# Side-chain replacements in a nanobody against an Activator of Hsp90 ATPase-like protein

The target is an Activator of Hsp90 ATPase-like protein from Bacteroidota.

Target sequence: MKGENFSTTVLVDESPVEVFDAINKVREWWSKAAKGDSVLLHDEFMVDFGQHWWALRIIETVPAEKVVWQVTGSYMPWNEDKHEWTGTTLGFEISREGRQTQLRFTHFGLVPQFSCFAGCSKGWTGYVQISLKNLITTGVGTPDYPY

Starting nanobody, numbered sequentially along the chain: QVQLQESGGGLVQPGSSLRLSCAASGFLFEIYNMHWVRQAPGKGPEWVSIIHGIEGSTNYATSVKGRFSISRDNPSKTLYLQMNSLRPEDSAVYYCARDERPGYDPDNYVDGSAYRGQGTQVTVSS

In silico complex, binder last:
């Protein structure tokens, strides 16, 4: 039985450029301890949560339309495969929906067969639907402060 | 910094009620499973209860089921434990704890893998 990649969609009144710019501000919606640059093609950054972390590289970026990050390293100590995210990709696709902007987030490779699927899906729901959405709509996200 | 601060403990008589609170900051509170754990003098930590992030389902240790009720208020970033029909055996320091695994459904707290506060003392004595 094939599983679908995790995906979630946000609708906002803000412009595609504002959505695009917010995605790049990883420290403002995901982790305050993120290190490195997260704006330009081939930028590498690490999202640090203290006891767990993910390393990413931007492999595609199209202003106001699309951002794709490859997971180049990962560590989640509670998983049997502590590096389970490594080799997967994160896609942000921005489009117009009438007068609103749609952001579609997809984690390619995060499928129901992944050991972390339930927890990772709930984490993404929180960070995309709440933290990133609030960053876009109010200017203030809810990143983790691991230090 | 992730911070948790417990309050609401005290000295009460058997059969009394208390409500514990835990103020949380430094993280996206609503997605994390939150636990109450207690520790009596000379004993190891004892898991008491969980409330899951997002869907809010709850579970309890058999020693407190039917007497204790865990709840959360996500807008105020606050976790609660309503403790009814208190017994001398409930005397302990009570800690709230954030599970590192957002959205997982463990029946028990995994010690050493979560942030916890300083605790609040509950003493049940006749």
């Amino acid at each position: 039985m094939k599983g679908e990649n995790f995906s979630t969609t946000v609708l906002v009144d803000e412009s595609p450029v504002e959505v695009f710019d917010a995605i790049n501000k990883v420290r403002e919606w995901w982790s305050k301890a993120a290190k490195g640059d997260s704006v330009l093609l081939h930028d590498e950054f690490m999202v640090d949560f203290g006891q767990h972390w993910w390393a990413l590289r931007i492999i595609e970026t199209v202003p106001a339309e699309k951002v794709v990050w490859q997971v180049t390293g990962s560590y989640m100590p509670w998983n049997e495969d502590k590096h389970e995210w490594t080799g997967t990709t994160l896609g942000f696709e921005i489009s117009r929906e009438g007068r609103q902007t749609q952001l579609r987030f997809t984690h390619f490779g995060l499928v129901p067969q992944f050991s972390c699927f339930a927890g990772c899906s709930k984490g993404w729901t929180g960070y995309v639907q709440i933290s990133l959405k609030n960053l876009i709509t109010t200017g203030v996200g809810t990143p983790d402060y691991p230090y | 910094q992730v911070q948790l601060q417990e309050s609401g403990g005290g000295l009460v008589q058997p059969g009394s009620s208390l409500r514990l609170s835990c103020a949380a900051s430094g993280f996206l509170f609503e997605i994390y499973n939150m636990h109450w754990v207690r520790q009596a003098p000379g004993k190891g930590p004892e898991w008491v209860s969980i409330i899951h992030g997002i869907e809010g389902s709850t579970n309890y240790a058999t020693s407190v089921k039917g007497r204790f009720s865990i709840s959360r208020d996500n807008p105020s970033k606050t976790l609660y434990l309503q403790m009814n029909s208190l017994r001398p055996e409930d005397s302990a320091v009570y800690y709230c704890a954030r599970d590192e695994r957002p959205g997982y459904d463990p029946d028990n707290y995994v010690d050493g893998s979560a942030y916890r506060g300083q605790g609040t003392q509950v003493t049940v004595s006749s």

All structures and binding effects described here are computed, and none has been measured.

## L28F

The first candidate puts phenylalanine in place of the binder's Leu28, a CDR1 residue resting against the target's helical Gly126, Tyr127 and Ile130 and loop residue Thr142. L28F is predicted to weaken the interaction greatly relative to the starting design, which remains the incumbent. No reliable bound structure emerges, but the rigid ring may be too bulky for the space leucine fills.

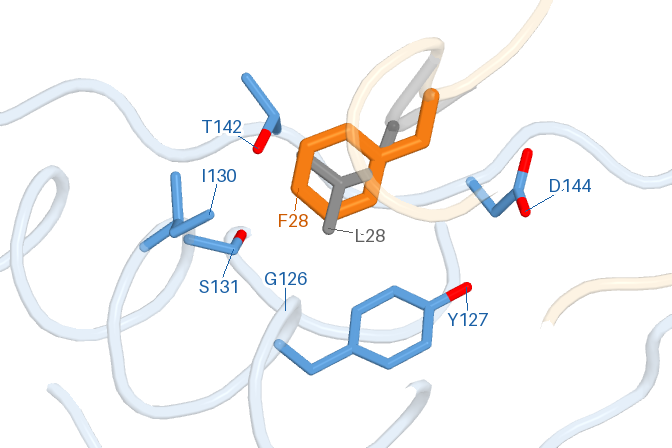
L28F, with the old side chain gray, the new one orange and target residues, including Tyr127, Ile130 and Thr142, blue. In every panel, a dashed line is a polar contact in that particular model; a bond that most other predictions lack is treated as absent in the text.

## R101G

Arg101 in the binder's CDR3 lies against target Trp78 and is replaced by glycine. In the R101G variant, predicted recognition of the target is poorer than in the incumbent. Its contacts are uncertain, though removing the side chain probably uncovers the indole and may loosen CDR3.

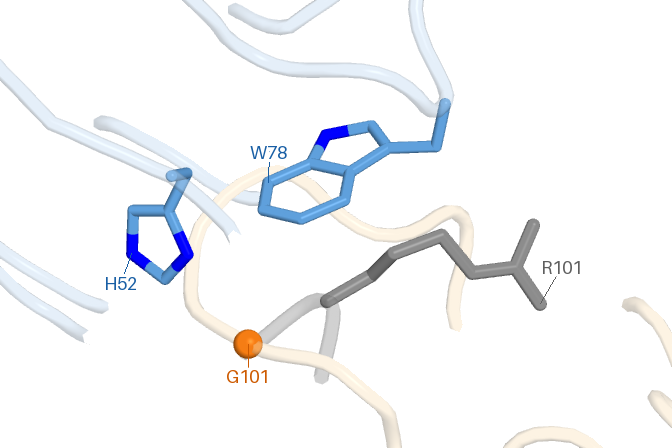
R101G beside target His52 and Trp78.

## L28S

Serine replaces binder Leu28, whose branched side chain spans the target's helix and Thr142. The binder bearing L28S is expected to stick far less well than the incumbent. It cannot be placed reliably on the target; a small hydroxyl side chain presumably supplies little of leucine's nonpolar surface.

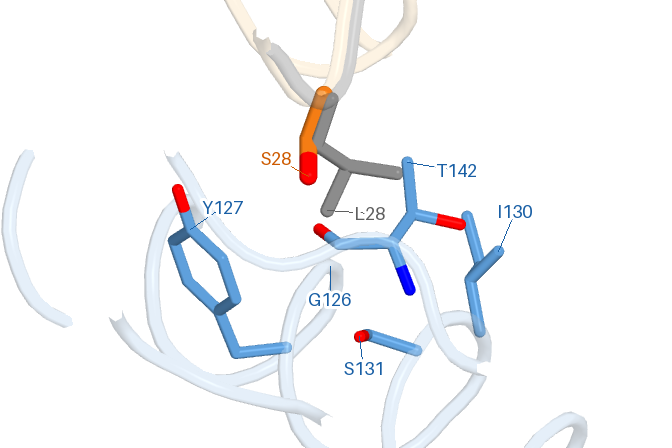
L28S overlaid on the earlier design's pose, near target Gly126, Tyr127, Ile130 and Thr142.

## E100K

Glu100, another CDR3 residue in contact with target Trp78, becomes lysine. After E100K, computed affinity is much lower than the incumbent's. The bound arrangement is unresolved. One possibility is that a positive charge close to the binder's own Arg98 and Arg101 disturbs the loop.

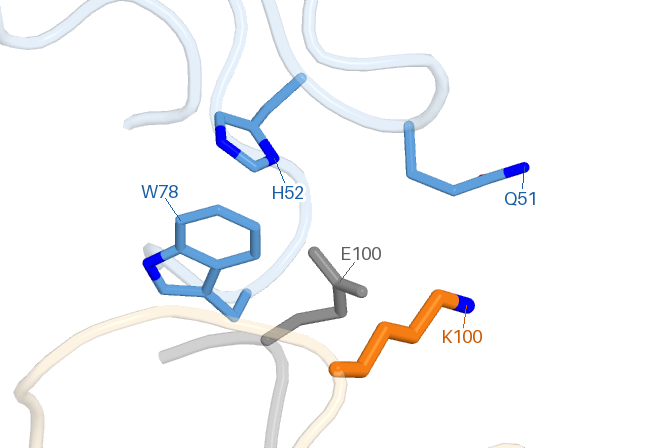
E100K with target Gln51, His52 and Trp78.

## S113I

This candidate substitutes isoleucine for Ser113, a CDR3 residue that only grazes target Gln51. Predicted binding after S113I is better than that of the incumbent, and the replacement is carried forward. Ile113 makes no consistent contact with the target, and binder Glu100 no longer rests on target Trp78. The contacts do not explain the gain, which might come from a change in loop shape.

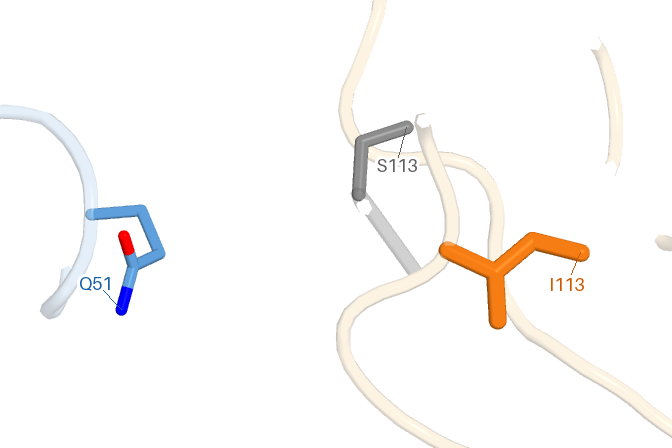
S113I and target Gln51.

## E55W

Glu55 in the binder's CDR2 forms a salt bridge with Lys122 on a target helix and is exchanged for tryptophan. E55W sharply weakens the modelled interaction compared with the incumbent, which now carries S113I. No dependable contacts can be assigned, but a neutral indole cannot form the ion pair, and that loss is the likely cost.

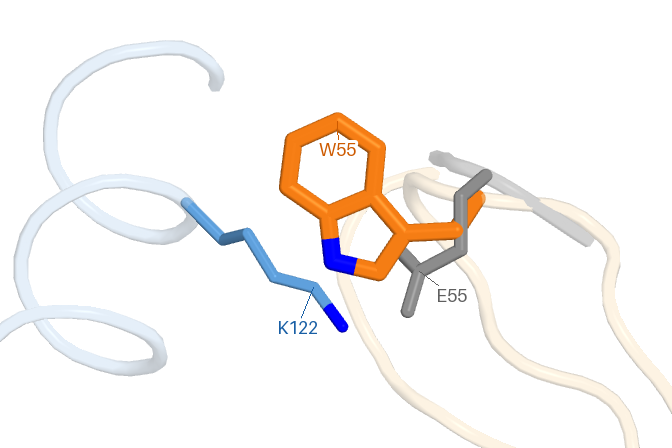
E55W superimposed on the earlier design's pose, beside target Lys122.

## N33H

Histidine replaces Asn33, a CDR1 residue in marginal contact with the same target Lys122. In the N33H variant, recognition is predicted to be much poorer than in the incumbent. With the complex poorly defined, the cause is unclear, although the larger imidazole could crowd the lysine or neighbouring binder residues.

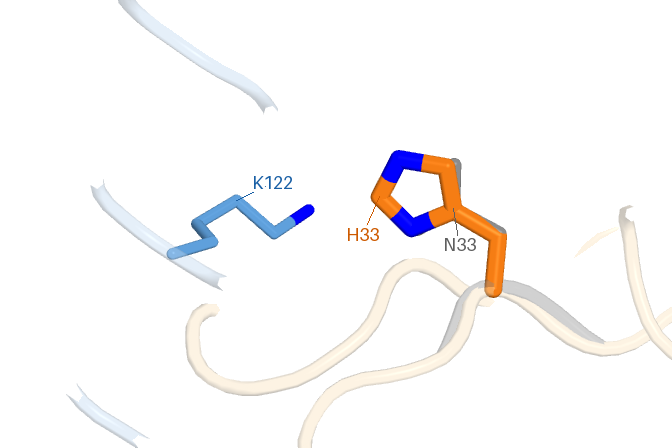
N33H laid onto the earlier design's pose, with target Lys122.

## L28E

Binder Leu28, nestled against target Tyr127 and Ile130, is changed to glutamate. The binder bearing L28E is expected to hold the target far more weakly than the incumbent does. Its position on the target is uncertain. Removing water from a carboxylate to bury it in this largely nonpolar site is probably costly.

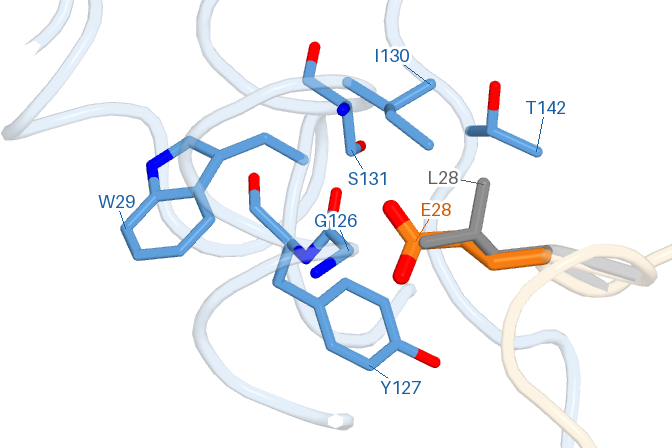
L28E overlaid on the earlier design's pose, among target Trp29, Tyr127, Ile130 and Thr142.

## R101V

Valine takes the place of binder Arg101, which leans on target Trp78. After R101V, predicted affinity falls far below the incumbent's. No trustworthy complex is obtained. Since both glycine and valine lose ground, the site seems to need arginine's reach or its cationic group, which pairs well with aromatic rings.

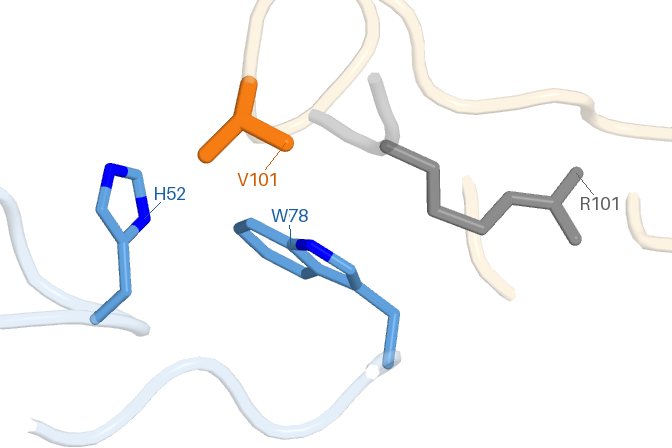
R101V superimposed on the earlier design's pose, near target His52 and Trp78.

## E55T

This candidate trades binder Glu55, the salt-bridge partner of target Lys122, for threonine. Computed binding after E55T is far worse than that of the incumbent. The new contacts cannot be established. Threonine and tryptophan differ widely in size but are both neutral, which points to the missing negative charge as their shared problem.

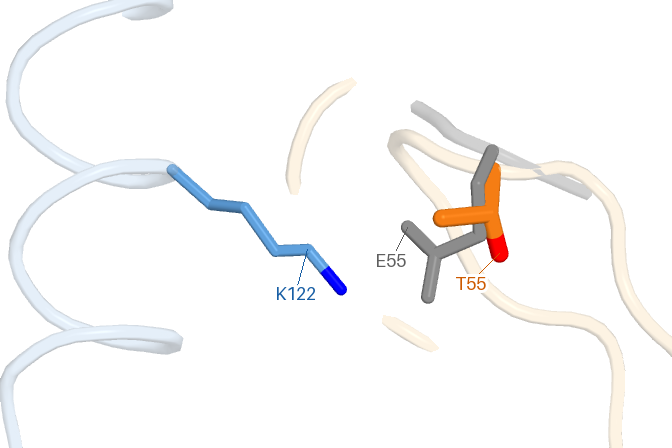
E55T laid onto the earlier design's pose, next to target Lys122.

## I31N

Ile31 in the binder's CDR1 sits against target Tyr127 and becomes asparagine. I31N is predicted to weaken the interaction severely relative to the incumbent. The candidate has no well-defined placement; a polar amide is probably a poor substitute for hydrocarbon against the tyrosine ring.

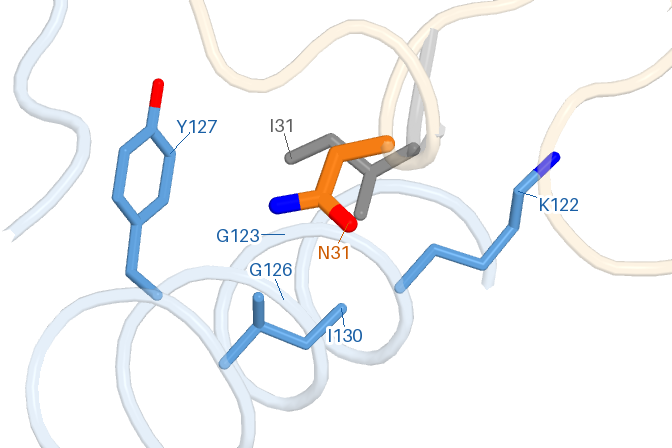
I31N overlaid on the earlier design's pose, with target Gly123, Gly126 and Tyr127.

## G26F

Phenylalanine replaces Gly26, a CDR1 residue whose backbone hydrogen-bonds to the backbone of Tyr145 in a target loop. In the G26F variant, predicted recognition is far better, and this candidate becomes the incumbent, retaining S113I.

Phe26 preserves the hydrogen bond and also lays its side chain against Tyr145, while binder Ile31 gains a contact with target Gly126. The improvement probably comes from burying aromatic surface where glycine offers no side chain, perhaps helped by a closer fit of CDR1 to the helix.

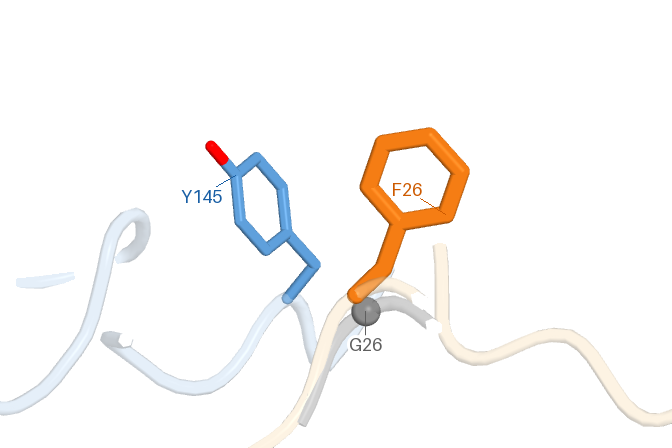
G26F beside target Tyr145.

## F27W

The adjacent CDR1 residue, Phe27, lightly brushes target Thr142, Pro143 and Asp144 and is enlarged to tryptophan. The binder bearing F27W is expected to stick much less well than the new incumbent. Its bound geometry is unresolved, and the faint original contacts do not account for so large a loss. This position often helps shape CDR1 in nanobodies, so a bigger ring may displace the residues on either side.

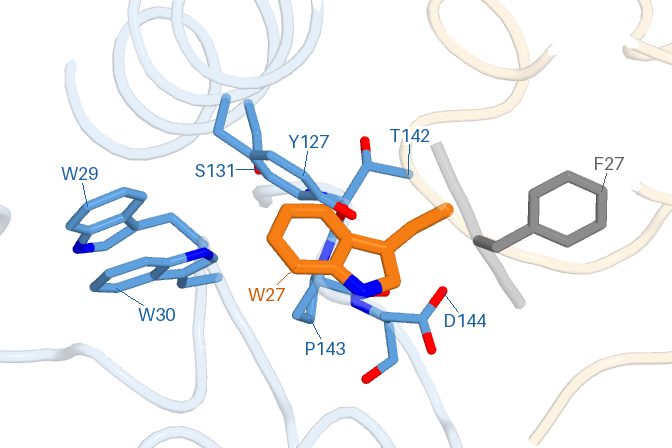
F27W superimposed on the earlier design's pose, near target Tyr127, Thr142, Pro143 and Asp144.

## L28H

Histidine is substituted for binder Leu28 at its contact with target Gly126, Tyr127, Ile130 and Thr142. After L28H, modelled affinity is much lower than the incumbent's. No credible docking is found. A flat, polar ring plausibly matches neither the shape nor the nonpolar character of this site.

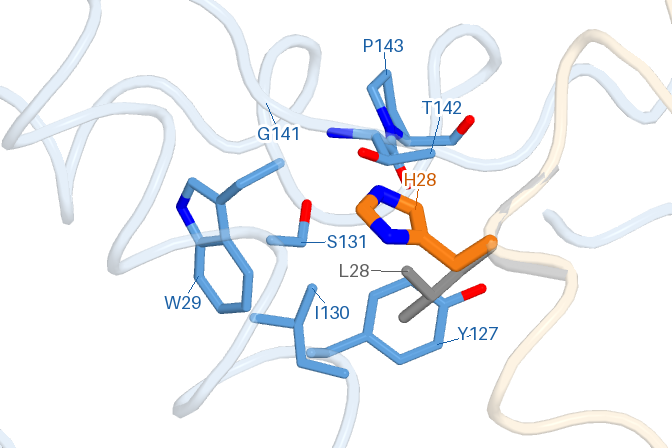
L28H laid onto the earlier design's pose, among target Tyr127, Ile130, Ser131 and Thr142.

## L28P

Proline replaces the same binder Leu28, between the target's helix and Thr142. Predicted binding after L28P is far worse than that of the incumbent. The contacts are again uncertain, but proline lacks leucine's reach and restricts the backbone. Taken with the other replacements here, this suggests that shape matters as well as hydrophobicity.

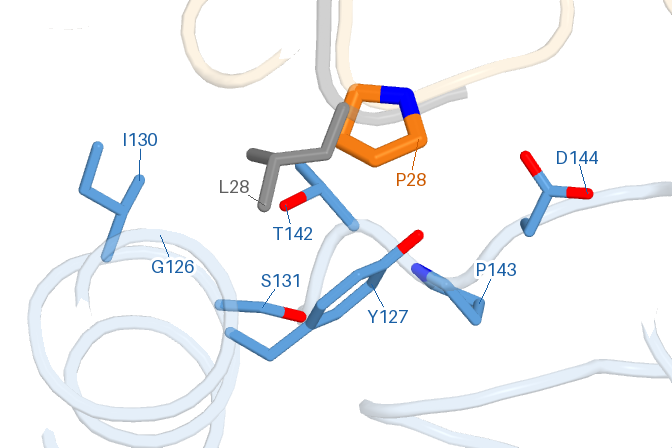
L28P with target Gly126, Tyr127, Ile130 and Thr142.

## The resulting design

The best design carries G26F and S113I. It is predicted to bind far better than the starting nanobody, and its interface is modelled with confidence.

Final sequence: QVQLQESGGGLVQPGSSLRLSCAASFFLFEIYNMHWVRQAPGKGPEWVSIIHGIEGSTNYATSVKGRFSISRDNPSKTLYLQMNSLRPEDSAVYYCARDERPGYDPDNYVDGIAYRGQGTQVTVSS

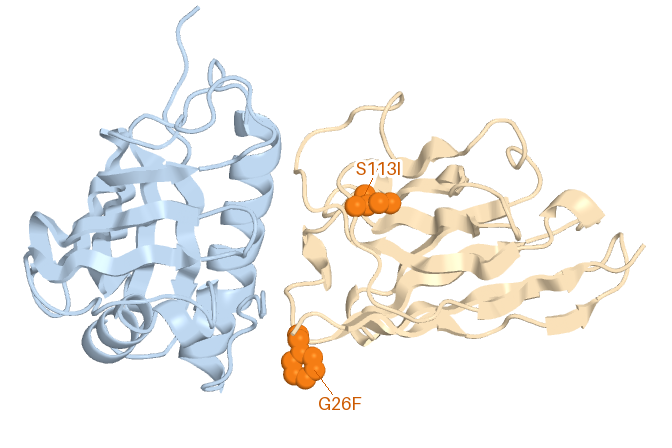
The final complex, with the target pale blue, the binder pale orange and the G26F and S113I side chains as orange spheres.

## What the predictions favor

Along the target's C-terminal loop, the predictions favor backbone pairing reinforced by an aromatic side chain. Binder Val2 and Phe26 hydrogen-bond to the backbone of target Tyr145, and Phe26 also presses against that residue. Nearby, binder Gln1 meets target Tyr147, and binder Arg98 forms a salt bridge with target Asp144, although neither position is varied.

The helical surface around target Tyr127 suits branched aliphatic side chains, supplied by binder Leu28 and Ile31. Target Lys122 calls for an acidic partner, binder Glu55, and in the final model it also hydrogen-bonds to binder Asn33 and the Gly53 backbone while lying against Ile54. Target Trp78 appears to prefer the binder's long, cationic Arg101, with Pro102 alongside. Isoleucine is favored over serine at binder position 113 despite having no stable target contact.

On the binder, the predictions argue against rings, small polar groups or an acid at position 28, a polar amide at 31, neutral residues at 55, charge reversal at 100 and short side chains at 101. They also disfavor enlarging Phe27 or Asn33, so a light initial contact should not be read as spare room.